User: Which surface of Saccharomyces cerevisiae profilin does this antibody Fv cover?

Target: MSWQAYTDNLIGTGKVDKAVIYSRAGDAVWATSGGLSLQPNEIGEIVQGFDNPAGLQSNGLHIQGQKFMLLRADDRSIYGRHDAEGVVCVRTKQTVIIAHYPPTVQAGEATKIVEQLADYLIGVQY

Starting design: VH: QVQLVQSGAEVKKPGASVKVSCKAFGYTSTRYAIHWVRQAPGQGLEWVGWIFFNNGDTRYAQKFQGRVTMTRDTSISTAYMELSRLRSDDTAVYYCARADLDNAYYLDSWGQGTMVTVSS VL: DIQMTQSPSSVSASVGDRVTIACQASQYVFFFFNWYQQRPGKAPQLLIYATSDLQSGVPSRFSGSGSGTDFTLTINSLQPEDFATYYCQQGLSLRRTFGGGTKLEIK

In silico complex, binder last:
């Protein structure tokens, strides 16, 4: 299955409306669906935030220029929220998965499906 | 052409162990997993576990945890499944099957199966 | 573990018929859903992967569809060689699980 199939599968759940997969270092886009594209500084802050969340805690999480309030940041997962919509970022062995959910989707449903895909990738050494 | 060839049929007594081999032909890398799936006579398919050929990591179905050990020898492209403390309800055909790590969610090649009969 | 409920357990049909087999997963499995065919006395063979993609060499009378938790296998214009048992399988969780199987018998 191509990397594009992974982002298309995320959209297909109906629990996220945009998704992108970056290399773990954030220096390459492996796939995107729904038009999610981050500025270099945005993906850079996310990648660093998995190891040291201080920058995200101070400046907030930015996705396509929109600031999201940081709800969680640890070595695997970064969650942000703006009004009723939000973003889910999950790091695997070789990738970073980033997805956006619209106001009509509950945050727990979006985080669940992104974390499930991350579990799969980690389990097969990606 | 990729092919999995398994060791021959085994007849065992209750309490014994069996070790089934699965040799891969036509593979040029170790980036695959070998799954083991068994089928009792007249029954469906039951997943036993898998081993990643590149690093030896394993996962087992809960009902076999503590009784099954999967190993591999990369120098001869061979995976092994050993099942201990055999019972009569372990009588089944044991298949090995391959999943390429880049498409790890399906089993693209199957061995011919090894009949293991456990009887007193 | 993800439970796979496959129905029916058996079906009898005539050559030329259309046959549909259903499988339901106990949770979302995305498109990580596969079908295997097992002819009597033979090892299983991959038939359909990624919900709807035909394995090389599989005739176009076979099709797969569905999403999330509900999946179907359809055989259009059944042929004598399609007499076999069919298994669904989810590939999302590390512990793979199979449906109980559907035995297709030709009248």
């Amino acid at each position: 299955m191509s990397w594009q199939a992974y982002t298309d599968n995320l959209i297909g759940t109906g629990k996220v409306d945009k998704a992108v997969i970056y290399s773990r270092a954030g220096d390459a886009v492996w796939a995107t669906s729904g038009g999610l594209s981050l500025q270099p500084n945005e993906i850079g802050e996310i990648v660093q935030g998995f190891d040291n969340p201080a920058g995200l805690q101070s400046n907030g999480l930015h996705i396509q220029g929109q600031k999201f309030m940081l709800l969680r940041a640890d070595d695997r997962s970064i969650y942000g929220r703006h009004d009723a919509e939000g973003v889910v970022c999950v790091r695997t062995k070789q990738t970073v998965i980033i997805a956006h959910y619209p106001p009509t989707v509950q945050a727990g449903e979006a985080t669940k499906i992104v974390e499930q895909l991350a579990d799969y990738l980690i389990g097969v050494q990606y | 052409q990729v092919q999995l060839v398994q060791s021959g049929a085994e007849v065992k007594k209750p309490g014994a162990s069996v070790k089934v081999s699965c040799k891969a032909f036509g593979y040029t890398s170790t980036r695959y997993a070998i799954h083991w799936v068994r089928q009792a006579p007249g029954q469906g398919l039951e997943w036993v576990g898998w081993i990643f050929f590149n690093n030896g990591d394993t996962r087992y179905a809960q009902k076999f945890q503590g009784r099954v050990t999967m190993t591999r020898d990369t120098s001869i492209s061979t995976a092994y499944m050993e099942l201990s403390r055999l019972r009569s309800d372990d009588t089944a055909v044991y298949y090995c099957a391959r999943a390429d790590l880049d498409n790890a969610y399906y089993l693209d090649s199957w061995g011919q199966g090894t009949m293991v009969t456990v009887s007193s | 573990d993800i439970q796979m409920t496959q129905s029916p357990s058996s079906v009898s049909a005539s050559v030329g018929d259309r046959v549909t087999i259903a499988c339901q997963a106990s949770q979302y499995v995305f498109f990580f859903f596969n079908w295997y065919q097992q002819r009597p006395g033979k090892a299983p063979q991959l038939l359909i992967y990624a919900t709807s993609d035909l394995q090389s060499g599989v005739p176009s009378r076979f099709s797969g569809s569905g999403s999330g938790t509900d999946f179907t296998l359809t055989i259009n214009s059944l042929q004598p060689e399609d007499f076999a048992t069919y298994y669904c399988q989810q590939g999302l969780s590390l512990r793979r699980t199979f449906g109980g199987g559907t035995k297709l018998e030709i009248k």

Reply: It covers profilin's first and last helices and the adjoining chain ends. All structures and binding effects here come from computation rather than measurement. Numbering runs sequentially along each chain.

User: Does the light-chain Leu94Ala variant lose affinity?

Reply: No, it gains predicted affinity and becomes the best design so far. Leucine in this CDR-L3 position rests against profilin's Gly123, while alanine has no lasting contact. That loss doesn't explain the gain.

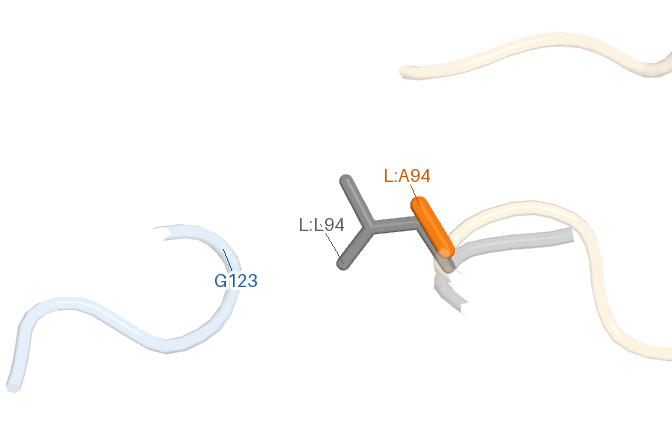
Light-chain Leu94Ala beside profilin's Gly123, with the old side chain gray, the new orange and target residues blue. Throughout, dashed lines are the polar contacts of just the one model drawn; a bond that most other predictions lack is treated as absent in the text.

User: With heavy-chain Asn55Asp and light-chain Phe32Met and Leu92Phe, does it hold on more tightly?

Reply: The prediction is yes, and all three carry forward. Aspartate turns a glancing contact with profilin's Gln125 into a hydrogen bond. Methionine keeps the target's Tyr6 and Tyr120 but leaves Leu117, which the new phenylalanine covers along with Gln116 and Tyr120. The ring may suit that helix face better than leucine, though this round isolates no swap.

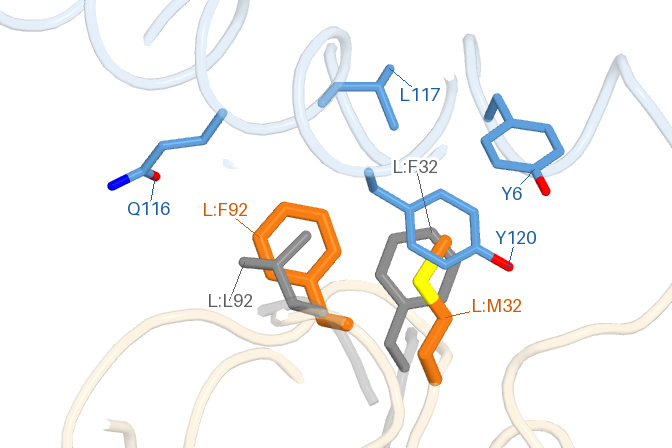
Light-chain Phe32Met and Leu92Phe beside profilin's Tyr6, Gln116, Leu117 and Tyr120.

User: What's the effect of heavy-chain Thr30Leu with light-chain Phe92Leu and Ala94Leu?

Reply: Neutral, as predicted here, so none is kept. Heavy-chain position 30 stays off the interface. Light-chain Leu92 retains only profilin's Tyr120, while light-chain Leu94 regains its Gly123. The contacts don't explain why undoing earlier swaps costs so little.

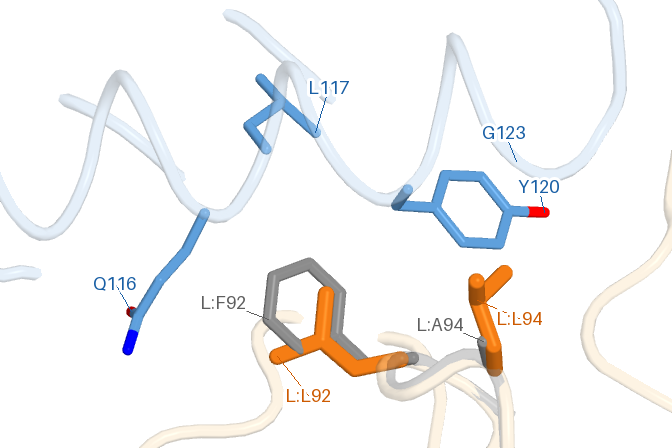
Light-chain Phe92Leu and Ala94Leu beside profilin's Gln116, Leu117, Tyr120 and Gly123.

User: How would you describe the impact of heavy-chain Arg31Trp and Asp55Tyr with light-chain Phe31Asp?

Reply: Most likely very negative, with no reliable binding pose predicted. The old residues hydrogen-bond to profilin's Tyr126, Gln125 and Asn9, respectively. Putting a charge where phenylalanine covers the target's Ala5 and Tyr6 may also hurt.

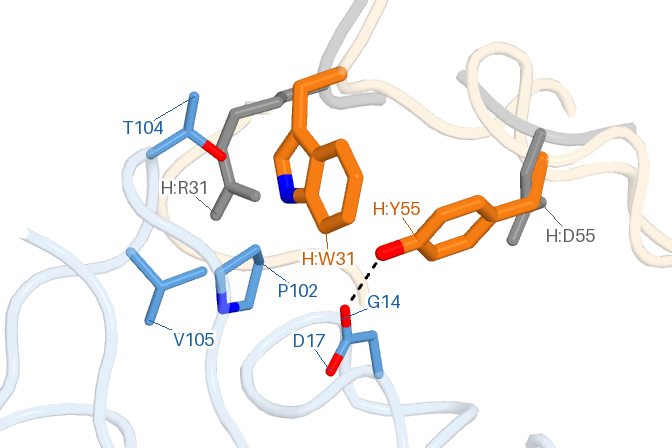
Heavy-chain Arg31Trp and Asp55Tyr near profilin's Gly14, Asp17 and Pro102, with the old binder overlaid on the new pose.

User: Does heavy-chain Asn54Ser lose affinity?

Reply: Yes, predicted affinity is lost. This CDR-H2 asparagine hydrogen-bonds to profilin's Gln125, and serine is probably too short to reach. Heavy-chain Arg31 also loses its bond to the target's Tyr126, and new packing by heavy-chain Leu101 apparently fails to compensate.

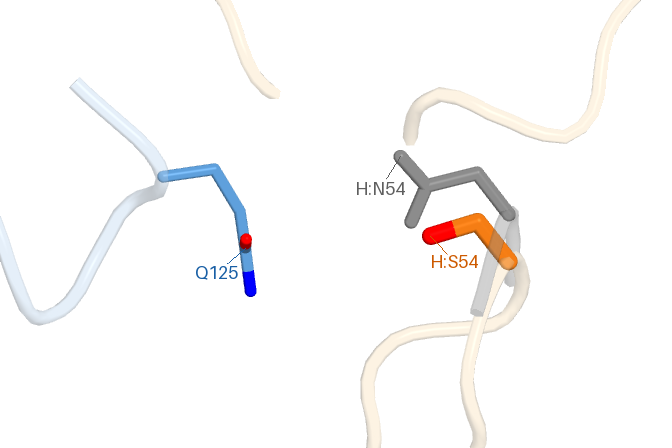
Heavy-chain Asn54Ser beside profilin's Gln125.

User: Do heavy-chain Asp55Trp and Asp102Tyr with light-chain Phe92Trp tighten the hold?

Reply: Seemingly not; the predicted grip loosens sharply and the pose is uncertain. The aspartates that bond to profilin's Gln125 and Tyr126 become aromatics, and the ring against its last helix grows. Lost bonds or crowding could be responsible.

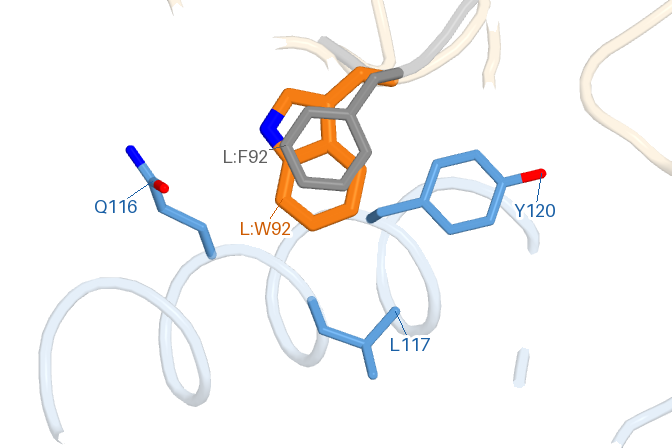
Light-chain Phe92Trp beside profilin's Gln116, Leu117 and Tyr120.

User: What do heavy-chain Leu101Met, Asn103Tyr and Tyr105Leu do to binding?

Reply: Negative, by a large predicted margin. These CDR-H3 swaps add packing against profilin's Met1, Gln125 and Tyr126, but heavy-chain Arg31 and Asn54 lose their hydrogen bonds to its tail. The added packing seems a poor substitute.

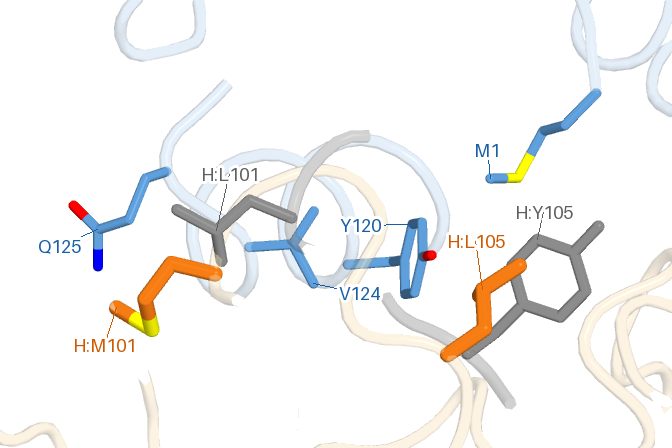
Heavy-chain Tyr105Leu and Leu101Met beside profilin's Met1, Tyr120, Val124 and Gln125.

User: What's the impact of heavy-chain Arg31Asp and Asp55Asn with light-chain Val29Ile?

Reply: Negligible, going by the prediction, so the best design so far stands. Heavy-chain position 31 loses its bond to profilin's Tyr126, suggesting that bond is dispensable here. Heavy-chain Asn55 bonds to the target's Gln125 as aspartate does, and light-chain position 29 stays out of contact.

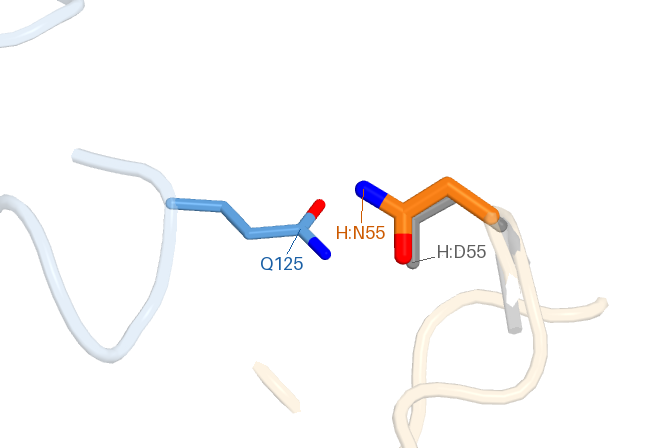
Heavy-chain Asp55Asn beside profilin's Gln125.

User: Is affinity lost with heavy-chain Leu101Met and light-chain Phe30Tyr and Phe31Leu?

Reply: Yes, a large loss is predicted, with no dependable pose. Light-chain Phe30 covers profilin's Asn9, Leu10, Ile113 and Leu117, a mostly oily patch where a hydroxyl may be unwelcome. Leucine may also cover the first helix less well than light-chain Phe31. The replaced heavy-chain leucine only grazes the target, but blame can't be separated.

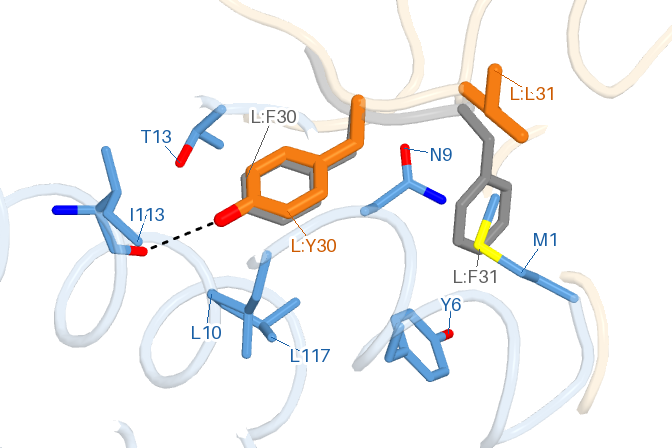
Light-chain Phe30Tyr and Phe31Leu beside profilin's Tyr6, Asn9, Leu10, Ile113 and Leu117.

User: Do heavy-chain Arg31Ile and Tyr105Ile with light-chain Phe92Met give a tighter hold?

Reply: Seemingly not; the modelled grip is far looser, and the placement doubtful. Two rings that lie against profilin's Tyr120 disappear, as does the arginine bonded to its Tyr126. Stripping that aromatic packing is a plausible cause.

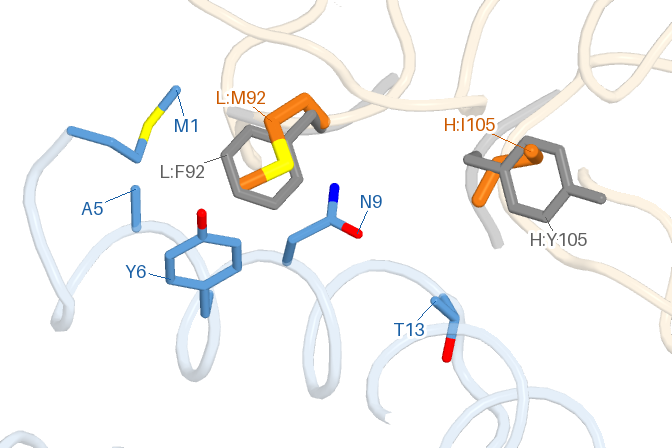
Light-chain Phe92Met and heavy-chain Tyr105Ile near profilin's Met1, Tyr6 and Asn9, with the old binder overlaid on the new pose.

User: What's the effect of light-chain Met32Phe, Phe92Leu and Arg95Pro?

Reply: Negative, as computed. The leucine only brushes profilin's Gln116 and Tyr120, and the restored phenylalanine trades the target's Tyr6 for Leu117. Proline, like the arginine, makes no regular contact, though it could reshape the loop. New heavy-chain backbone bonds to profilin's Tyr120 seem insufficient.

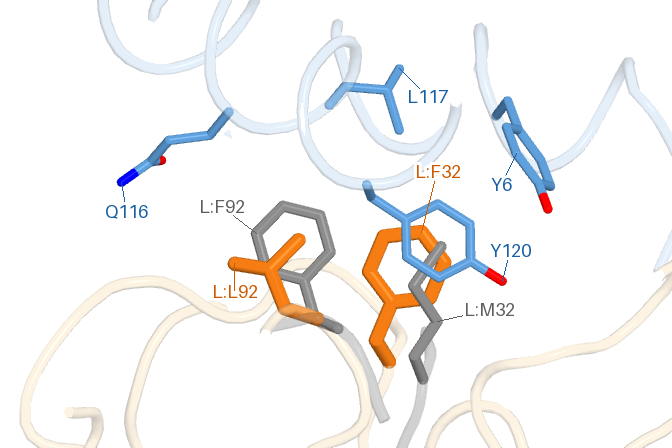
Light-chain Met32Phe and Phe92Leu beside profilin's Tyr6, Gln116, Leu117 and Tyr120.

User: How would you describe the impact of heavy-chain Leu107Met with light-chain Thr51Ile and Asp53Lys?

Reply: Most likely positive; the prediction makes this the best design so far. The CDR-L2 lysine lies against profilin's Met1, which the shorter aspartate doesn't engage, while light-chain Phe31 loses its backbone bond to the target's Asn9. Lysine's long hydrocarbon stem may help, but the other swaps, though out of contact, could act indirectly.

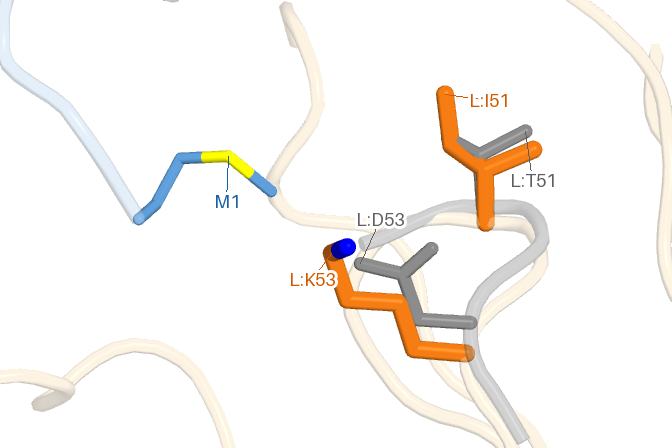
Light-chain Asp53Lys and Thr51Ile with profilin's Met1.

User: Do heavy-chain Asp55Lys and Asp102Trp with light-chain Met32Phe cost affinity?

Reply: Yes, predicted affinity drops steeply. Tryptophan spreads over profilin's Met1, Trp3 and Tyr126 and bonds to the Met1 backbone, while phenylalanine adds the target's Leu117. Yet both aspartates' hydrogen bonds to its Gln125 and Tyr126 vanish, again suggesting that bulk can't replace polar partners there.

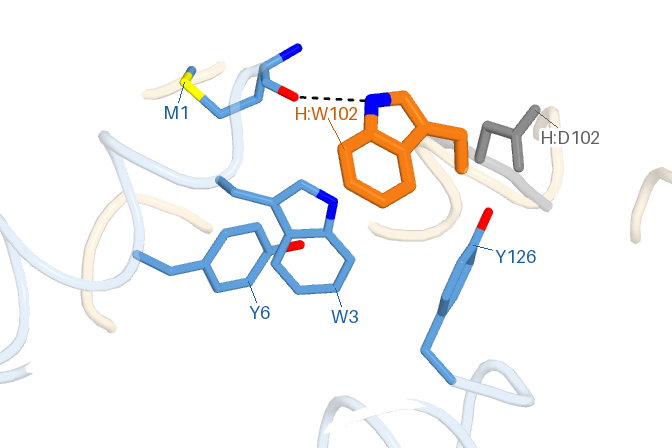
Heavy-chain Asp102Trp beside profilin's Met1, Trp3, Tyr6 and Tyr126.

User: Does it hold more tightly with heavy-chain Phe52Leu and Arg59Ile and light-chain Met32Val?

Reply: Seemingly not; the predicted grip loosens slightly. Both heavy-chain positions give up profilin's Gly123, and valine gives up its Tyr6. Leucine and valine still reach the target's Gln125 and Tyr120, respectively, which may limit the cost.

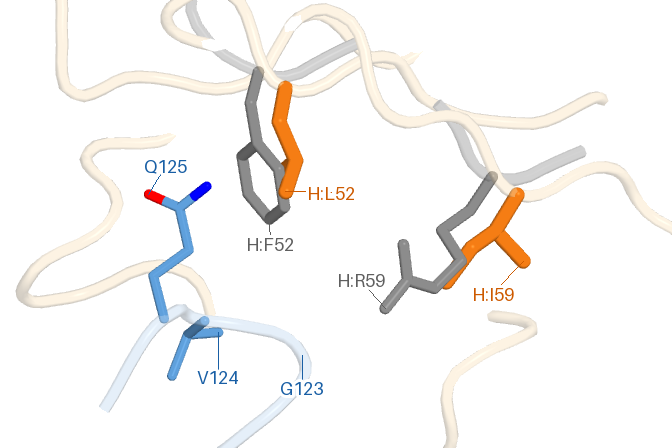
Heavy-chain Phe52Leu and Arg59Ile beside profilin's Gly123, Val124 and Gln125.

User: What's the effect of light-chain Phe92Gln?

Reply: Negative, and the predicted loss is large. Phenylalanine covers profilin's Gln116, Leu117 and Tyr120, whereas glutamine merely skims Gln116 and Tyr120. Light-chain Tyr28 also loses its bond to the target's Asn9 backbone. This lone swap suggests the patch needs a nonpolar partner.

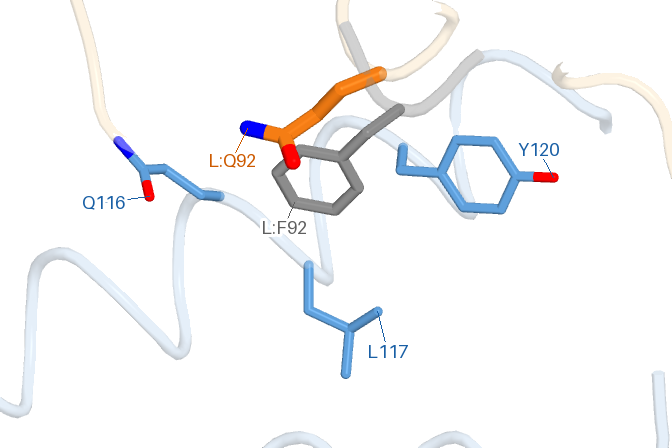
Light-chain Phe92Gln beside profilin's Gln116, Leu117 and Tyr120.

User: Which design comes out best?

Reply: The one from round twelve, predicted to bind far better than the start. It carries heavy-chain Asn55Asp and Leu107Met, and light-chain Phe32Met, Thr51Ile, Asp53Lys, Leu92Phe and Leu94Ala.

Final design: VH: QVQLVQSGAEVKKPGASVKVSCKAFGYTSTRYAIHWVRQAPGQGLEWVGWIFFNDGDTRYAQKFQGRVTMTRDTSISTAYMELSRLRSDDTAVYYCARADLDNAYYMDSWGQGTMVTVSS VL: DIQMTQSPSSVSASVGDRVTIACQASQYVFFMFNWYQQRPGKAPQLLIYAISKLQSGVPSRFSGSGSGTDFTLTINSLQPEDFATYYCQQGFSARRTFGGGTKLEIK

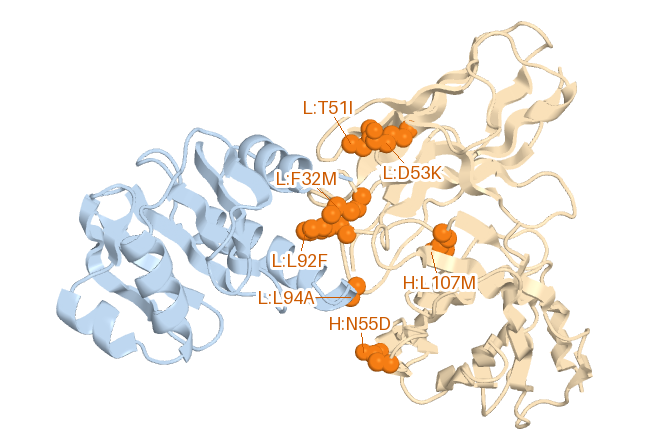
The final complex, with profilin pale blue, the antibody pale orange and side chains that differ from the start as orange spheres.

User: What does this target want from a binder?

Reply: The predictions favor nonpolar cover on its helices: light-chain Phe30 over profilin's Leu10, Ile113 and Leu117, light-chain Phe31 and Met32 against its Tyr6, and light-chain Phe92 against its Leu117 and Tyr120. Leucine can replace that last ring in one combination, but glutamine fares badly.

At profilin's tail, they favor compact hydrogen-bonding partners: heavy-chain Asn54 and Asp55 or Asn55 for its Gln125, and heavy-chain Asp102 for its Tyr126. They also favor light-chain Ala94 and, less certainly, light-chain Lys53 beside the target's Met1. They argue against shortening heavy-chain Asn54, trading the tail-binding aspartates for bulky residues, or bringing polar groups into the nonpolar patch.